# Substitutions at the interface of a minibinder and a FAS1-like dehydratase domain

The target is a bacterial FAS1-like dehydratase domain-containing protein.

Target sequence: MSESEDETLVTQDMIDRQGVWGGERTSPPIAESDIRKWAIATYWPEKPPAIYWDAEYAAGTKHGGIIAPSDFNPFAWPVDRPTRPAAANTGQGGRGRTGLNGGQTDTYGVPMRADDVIRSRSRLKEWNERQGRMGLMLYTFTETEWTNQNDEMVRTRISTGIRY

Starting binder sequence: DEGDSGEPVTITIPGWQAFIPDGLSDEALAILDSLRTSDEFSETMVLEILELIETDPDSRLVRDLSQVKRAYMAEARRRIAAAQ

Predicted structure:
């Protein structure tokens, strides 16, 4: 009989935490200036749609006020200082385990608005491990839910991670 | 007009690496490579672009990073429109 364990990229931590909600965060109240800066950056160098920065214009829309773009991240400015990744200029990389962003499925609910407080939680929902051309391939599916202060769904994202 | 119907909209979009055009500067490619596992690409790119706008808004780096972000967002918008 084969005496070795089957090779796998799945860890006991993944098994233990599957389906378990965690990573809970609560945003500060969304500032109009943060929405404006986000829109400036994501449309640069083009002028952003007025709904993101012109309060008088926005008041006349069906939204009744400024909304954030659908990709706005209210957690973008954490007080814990993130480290910007150093430029990776070391020549040809060696072989090893690597990770990639495999895309996502987003469901958008109500828009985010100034003064909203967004709550976030995440869970490892499932995975799929299979043999590919490069050997073992691990696909992970992580669910992240955003809700506002009125318990309305803002965005649900299922992110695909790839390791090989 | 099938614009904003108020109903939830679901889209699926490939990893943002699919939106990296040819001809970006080495500096832009290094930043993008450092993010290759991140599902928060838009957040990190926004912070980089905002910093660059204050110091060198016409730099090749800001143009390169903005180009990737715009290409990604344009595709996301097309899929949202198609899903409505």
């Amino acid at each position: 009989m084969s005496e070795s364990e089957d090779e796998t990229l799945v860890t006991q931590d993944m098994i233990d935490r599957q389906g378990v909600w965690g990573g809970e965060r609560t945003s500060p109240p969304i500032a109009e200036s943060d929405i404006r800066k986000w829109a400036i950056a994501t449309y640069w160098p083009e002028k952003p749609p007025a709904i993101y920065w012109d309060a008088e214009y926005a008041a006349g829309t069906k939204h009744g006020g400024i909304i954030a773009p659908s990709d706005f991240n209210p957690f973008a400015w954490p007080v814990d200082r993130p480290t910007r990744p150093a430029a990776a200029n070391t020549g040809q990389g060696g072989r090893g385990r690597t990770g990639l962003n495999g895309g996502q499925t987003d469901t958008y609910g109500v828009p985010m608005r100034a003064d909203d407080v967004i709550r976030s939680r995440s869970r490892l929902k499932e995975w799929n491990e299979r043999q590919g051309r490069m050997g073992l391939m691990l696909y992970t599916f992580t669910e992240t839910e955003w809700t506002n202060q009125n318990d309305e769904m803002v965005r649900t994202r299922i992110s695909t991670g790839i390791r090989y | 007009d099938e614009g904003d119907s108020g109903e939830p909209v679901t889209i699926t979009i490939p990893g943002w690496q699919a939106f990296i055009p040819d001809g970006l500067s080495d500096e832009a490619l290094a930043i993008l490579d450092s993010l290759r596992t991140s599902d928060e690409f838009s957040e990190t790119m926004v912070l980089e672009i905002l910093e660059l706008i204050e110091t060198d808004p016409d730099s090749r780096l800001v143009r390169d990073l903005s180009q990737v972000k715009r290409a990604y967002m344009a595709e996301a918008r097309r899929r949202i429109a198609a899903a409505q």

All structures here are computed rather than measured, so every effect on binding is a prediction too.

## The binder's third helix and loops

What verdict describes the predicted effect of the binder substitution Ala76Val on binding?

Improvement, and a large one. Ala76, in the binder's third helix, has no lasting contact with the target, whereas valine just reaches target Tyr108. Elsewhere, binder Ser42 gains a hydrogen bond to target Asp71, binder Glu43 shifts its packing from the target's own Ala76 to target Trp38, and binder Thr10 stops resting against target Thr107.

Valine's two extra methyl groups may help fill out the nonpolar cluster that binder Ile11 and Ile80 form with the tyrosine ring. So light a touch hardly explains the size of the gain, however, and the more distant adjustments may contribute. This mutant becomes the parent sequence, on which further substitutions are made.

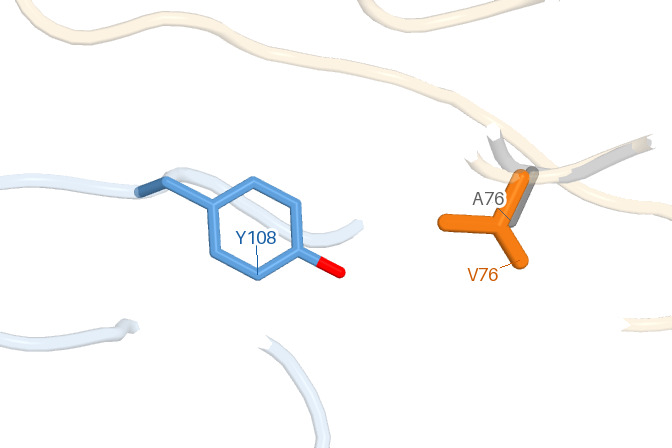
Binder Ala76Val beside target Tyr108, with the old side chain in gray, the new one in orange and the target residue in blue. Throughout, dashed lines are the polar contacts of just the one model drawn; only those that persist from model to model count as bonds in the text.

If we introduce Gln17Ser, should we expect the binder to improve?

No, expect no meaningful change. Gln17 lies in a binder loop and only grazes target Leu100 and Asn101, and the shorter serine makes no consistent contact at all. The glutamine's contacts seem too marginal to be missed, and the parent sequence stays as it is.

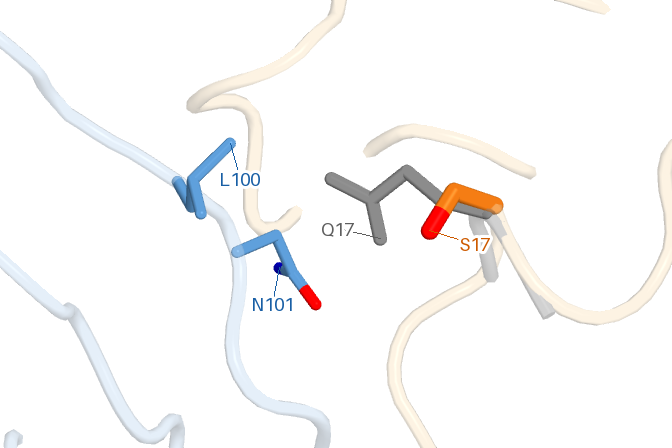
Binder Gln17Ser with target Leu100 and Asn101.

Would Thr37Leu be likely to compromise the binder's hold on the target?

Yes, the predicted hold is far weaker. Both threonine and leucine lie against target Gly99 from this binder loop, so the local contact does not explain the drop. The differences appear in the binder's second helix, where Ser42 loses its hydrogen bond to target Asp71 and meets target Trp38, while Glu43 trades packing against target Asn73 for target Ala76.

Threonine is small, polar and branched close to the backbone. One possibility is that the bulkier leucine seats the loop differently and disturbs the helix that follows. The parent sequence keeps Thr37.

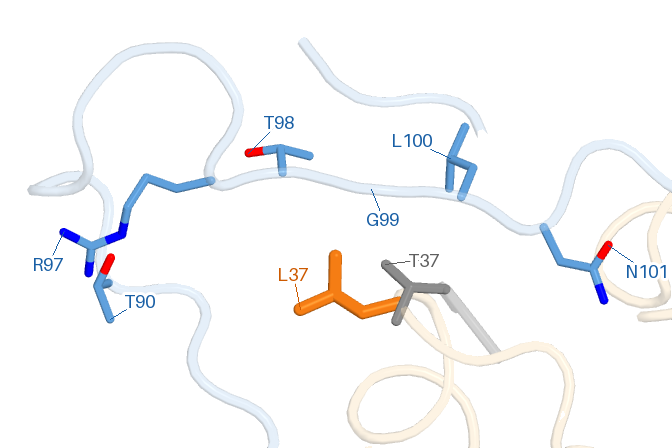
Binder Thr37Leu with target Gly99 and nearby target residues, including Thr98, Leu100 and Asn101.

## The binder's second helix, its approach loop and the paired strand

Can the Ile49Leu mutant out-bind the parent sequence?

No, it is predicted to fall short. Ile49, in the binder's second helix, sits against Ala41 in a target helix, and leucine only brushes that residue. A new salt bridge between binder Glu48 and target Arg84 does not make up the difference.

The two side chains have the same size but branch at different carbons. Alanine offers just a methyl group to pack against, so the exact shape of its partner probably matters. Ile49 stays.

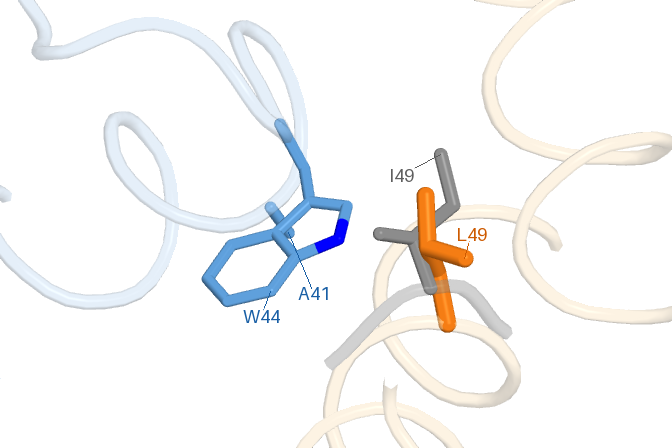
Binder Ile49Leu with target Ala41 and Trp44.

What effect is Asp39Tyr expected to have on binding?

None. Asp39, in the loop leading into the binder's second helix, contacts target Ser159 and forms a hydrogen bond with it. Tyrosine gives up that bond and spreads across target Thr142, Ser159 and Gly161, while the backbone hydrogen bond to target Arg157 persists. Binder Leu47 also picks up contact with target Trp38. Broader packing may simply offset the lost polar interaction, and the substitution is not carried forward.

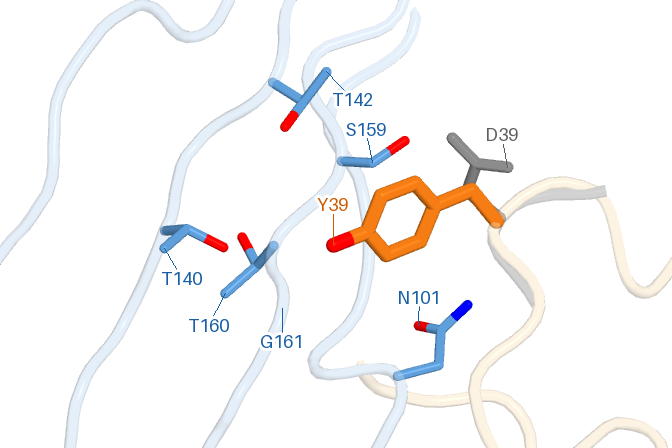
Binder Asp39Tyr among target residues that include Thr142, Ser159 and Gly161.

Should we expect a better binder if we introduce Ile13His?

No, expect a decline. Ile13 belongs to the binder strand that pairs with a target strand, and its backbone is hydrogen-bonded to that of target Gln104. Histidine keeps this bond, packs against Gln104 and adds a hydrogen bond to target Asp106. Binder Gln17 and Asp39 also gain contacts, with target Asn101 and Gln104 respectively.

The cost seems to lie farther away. Target Asn101 loses both its packing with binder Trp16 and its backbone pairing with binder Arg36, and binder Ser42 loses its bond to target Asp71. The new contacts may be worth less than those they displace. The parent sequence retains Ile13.

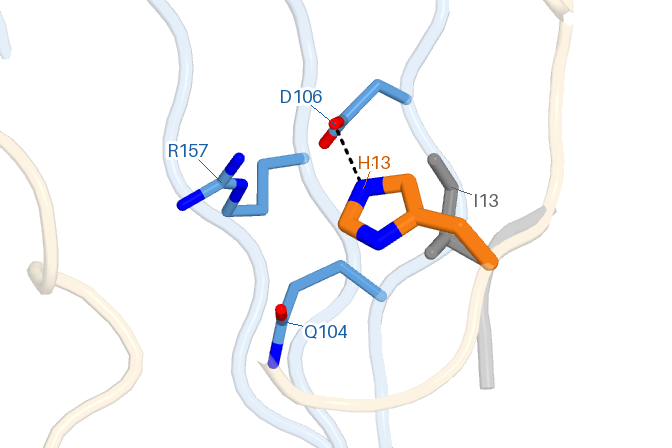
Binder Ile13His with target Gln104, Asp106 and Arg157.

Is Glu43Thr likely to loosen the binder's grip on the target?

Unlikely; the grip is predicted to tighten. In the parent sequence, Glu43 of the second helix lies against target Trp38 and Asn73 and forms salt bridges with target Arg155 and Arg157. Threonine stays against Trp38, adds packing with target Ala76 and makes a hydrogen bond to Asn73. The salt bridges disappear, as does the packing of binder Lys69 against target Thr42.

Salt bridges made by a long, flexible side chain often yield little once the costs of ordering it and removing its water are paid. Threonine, with a methyl for packing and a hydroxyl for bonding, plausibly suits this partly nonpolar site better. Glu43Thr joins Ala76Val in the parent sequence.

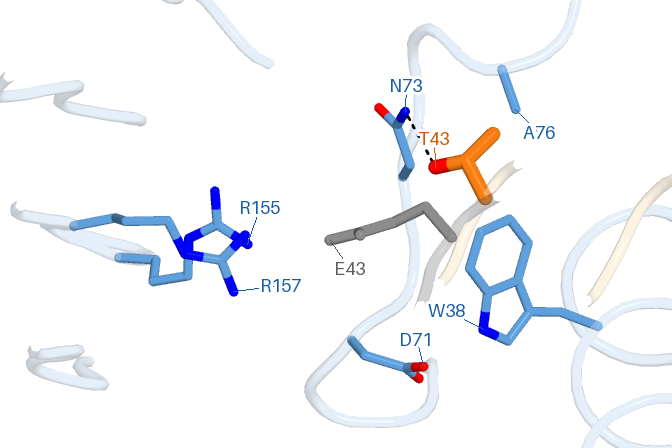
Binder Glu43Thr with target Trp38, Asp71, Asn73, Ala76, Arg155 and Arg157.

Can the Ile13Leu mutant bind more tightly than this updated parent sequence?

No, the prediction is a tie. Leucine preserves the strand's backbone bond to target Gln104 but loses the packing that isoleucine now makes there. Binder Arg36 gains a hydrogen bond to the backbone of target Gly99, and binder Lys69 again lies against target Thr42. Side-chain packing at binder position 13 appears dispensable, and the parent sequence is unchanged.

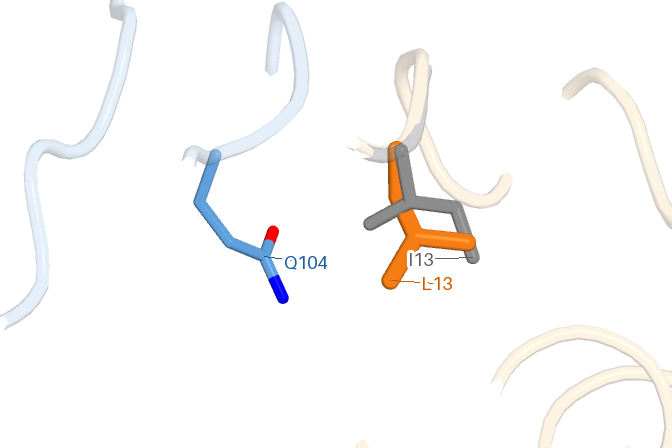
Binder Ile13Leu beside target Gln104.

## The target's Asp71 loop and Asp106 strand

Which verdict sums up the predicted binding effect of Met73Tyr?

None. Met73, in the binder's third helix, rests on target Thr42 and Asp71. Tyrosine keeps those contacts, extends to target Tyr43, Pro69 and Ser70, and forms hydrogen bonds with target Tyr52 and the Ser70 backbone.

Other binder residues shift in response. Arg77 switches its hydrogen bond from target Tyr43 to target Ser70, Arg70 loses packing with target Trp44, and Thr43 loses packing with target Trp38. The gains and losses may cancel, and Met73 remains.

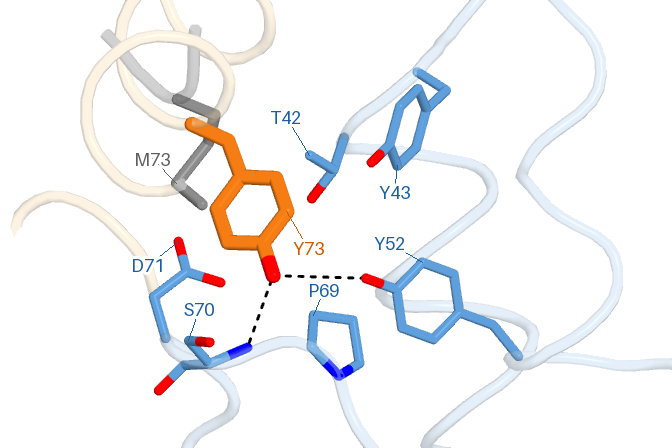
Binder Met73Tyr with target Thr42, Tyr43, Tyr52, Pro69, Ser70 and Asp71.

If we make the Ile11Gln substitution, should binding improve?

No, it is expected to stay about the same. Ile11, in the binder's strand, pairs its backbone with target Asp106 and lays its side chain against target Tyr108. Glutamine maintains the pairing and replaces the packing with a hydrogen bond to Tyr108. Tyrosine can accept both nonpolar and polar partners, which may be why the exchange is even. The parent sequence keeps isoleucine.

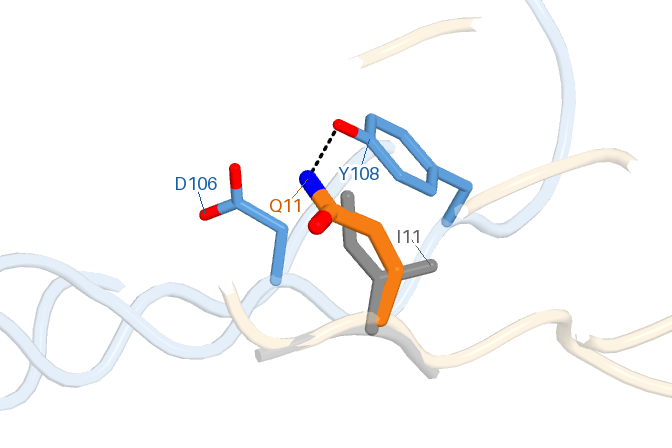
Binder Ile11Gln with target Asp106 and Tyr108.

Would Ile13Tyr be likely to weaken the binder's hold?

Unlikely; the modelled hold stays about the same. Tyrosine retains the backbone pairing and packing with target Gln104, lies against target Asp106, and forms hydrogen bonds with target Asp106 and Arg157. Gln104 gains further bonds from the binder backbone at Tyr13 and Pro14 but loses its bond with binder Tyr72.

Since this larger ring is tolerated, bulk alone is unlikely to explain the histidine result. Tyrosine leaves the contacts around target Asn101 intact, which may be the distinction, although the two mutants have different parent sequences. Ile13Tyr is not adopted.

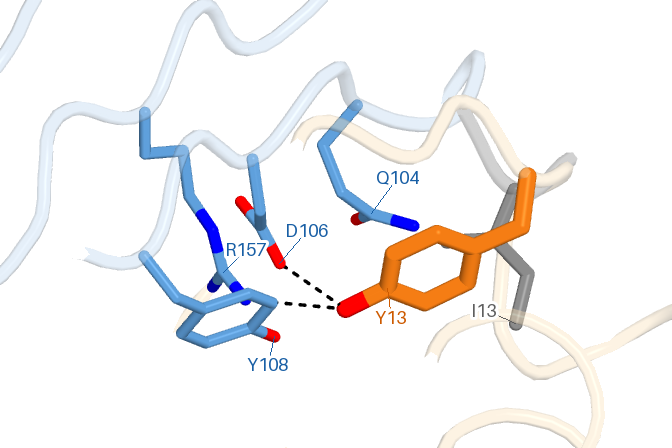
Binder Ile13Tyr with target Gln104, Asp106, Tyr108 and Arg157.

Could the Ile11Lys mutant out-bind the parent sequence?

No, its predicted binding is weaker. Lysine loses both the backbone bond to target Asp106 and the packing against target Tyr108, leaving only a glancing contact with Asp106. The hydrogen bond from binder Thr10 to target Thr107 also goes, along with the packing of binder Ile13 on target Gln104 and the backbone bond between binder Arg36 and target Asn101. Added contacts from binder Val62 and Ser66 to target Trp44, and from binder Val76 to target Tyr108, do not compensate.

Glutamine shows that this position can take a polar side chain, so the likelier problem is that lysine unsettles the strand pairing. Ile11 stays.

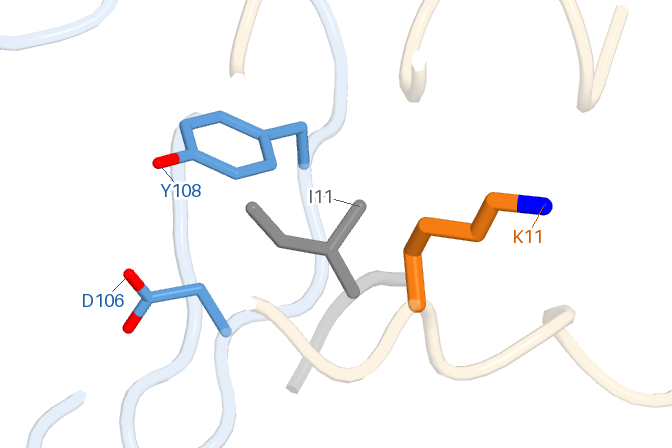
Binder Ile11Lys with target Asp106 and Tyr108.

## The helical face and the strand beside target Tyr108

What does the modelled effect of Val62Ile on binding amount to?

Nothing. Val62, in the binder's third helix, only skims target Trp44, and isoleucine's extra carbon brings it into fuller contact. Binder Asp1 and Lys69 also gain packing, against target Lys62 and Thr42 respectively. Binder Ile53, Ser66 and Arg70 already lie against the tryptophan, so further coverage may add little. Val62 is retained.

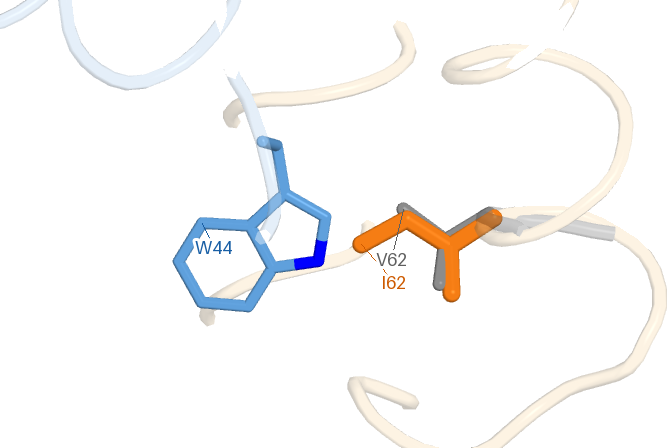
Binder Val62Ile beside target Trp44.

With Ser42Asn in place, should we expect stronger binding?

No, expect much the same. Ser42, in the binder's second helix, sits against target Asp71 and forms a hydrogen bond with it, whereas asparagine makes only faint contact with target Asp71 and Trp38. Binder Lys69 exchanges its hydrogen bond to target Thr42 for packing.

The serine's bond therefore looks expendable here, which cautions against blaming its loss alone for the declines with Thr37Leu and Ile13His. The parent sequence keeps Ser42.

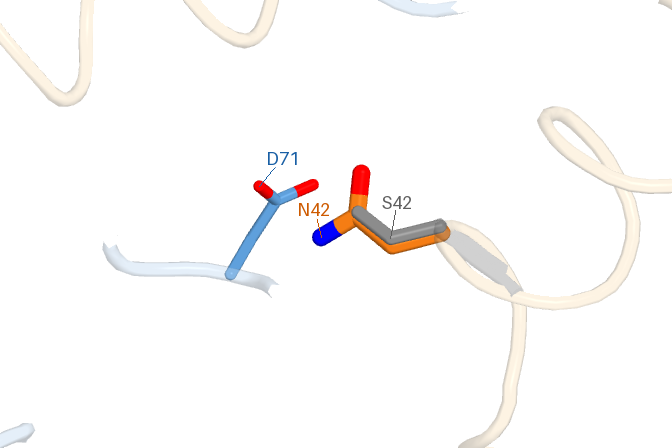
Binder Ser42Asn beside target Asp71.

Is Val9Phe likely to compromise the grip on the target?

Unlikely; the computed grip is essentially unchanged. At this position in the binder's strand, both residues pair with the backbone of target Tyr108. Phenylalanine also packs against the tyrosine, but binder Ile80 ceases to do so. One nonpolar partner apparently replaces another, and the substitution is not kept.

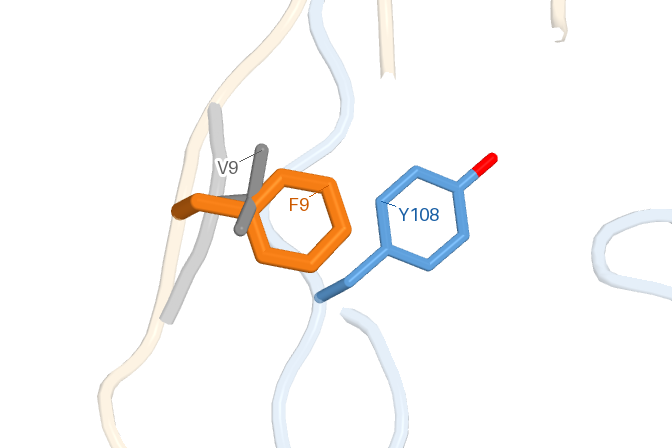
Binder Val9Phe beside target Tyr108.

Can the Val9Ile mutant bind better than the parent sequence?

No, the two are predicted to tie. Isoleucine makes the same backbone bond with target Tyr108 as valine and adds no contact. Together with the phenylalanine result, this suggests that binder position 9 contributes mainly through its backbone. Val9 remains.

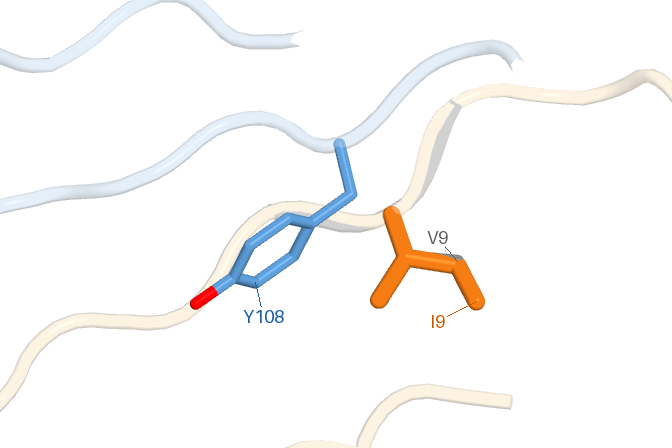
Binder Val9Ile beside target Tyr108.

## The interface as a whole

The best design overall carries Ala76Val and Glu43Thr, and it is predicted to bind far better than the starting design.

Its sequence: DEGDSGEPVTITIPGWQAFIPDGLSDEALAILDSLRTSDEFSTTMVLEILELIETDPDSRLVRDLSQVKRAYMAEVRRRIAAAQ

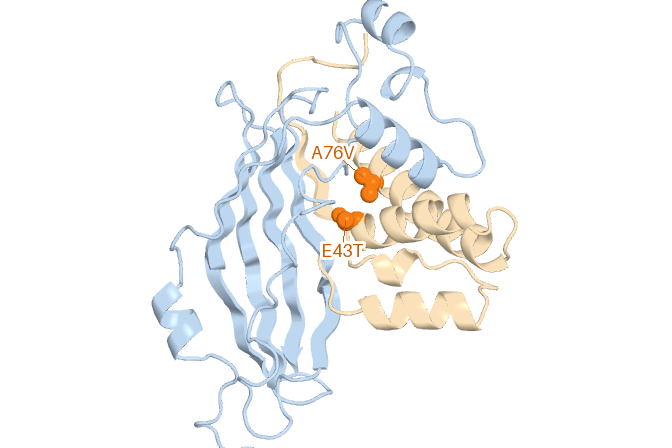
The whole final complex, with the target in pale blue, the binder in pale orange and the side chains from Glu43Thr and Ala76Val as orange spheres.

The predictions favor a binder whose strand pairs, through the backbone at positions 9, 11 and 13, with target Tyr108, Asp106 and Gln104. Side chains there have some latitude: valine, isoleucine or phenylalanine at 9, isoleucine or glutamine at 11, and isoleucine, leucine or tyrosine at 13. Lysine at 11 and histidine at 13 are disfavored. Both cost the backbone bond between binder Arg36 and target Asn101, which therefore seems worth protecting. In the same loop, threonine is strongly preferred to leucine at binder position 37, against target Gly99.

On the helices, the predictions favor compact side chains branched next to the backbone: valine at binder position 76 near target Tyr108, threonine at 43 among target Trp38, Asn73 and Ala76, and isoleucine rather than leucine at 49 against target Ala41. Binder Val46, Leu47, Leu50 and Ile53 supply nonpolar cover for target Trp38, Ala41, Trp44 and Trp77, and binder Lys69 forms a salt bridge with target Asp71, though no mutant tests these positions. Larger side chains at binder positions 39, 62 and 73 add contacts without improving predicted binding, so the favored design relies on close fit and intact backbone pairing more than on added bulk.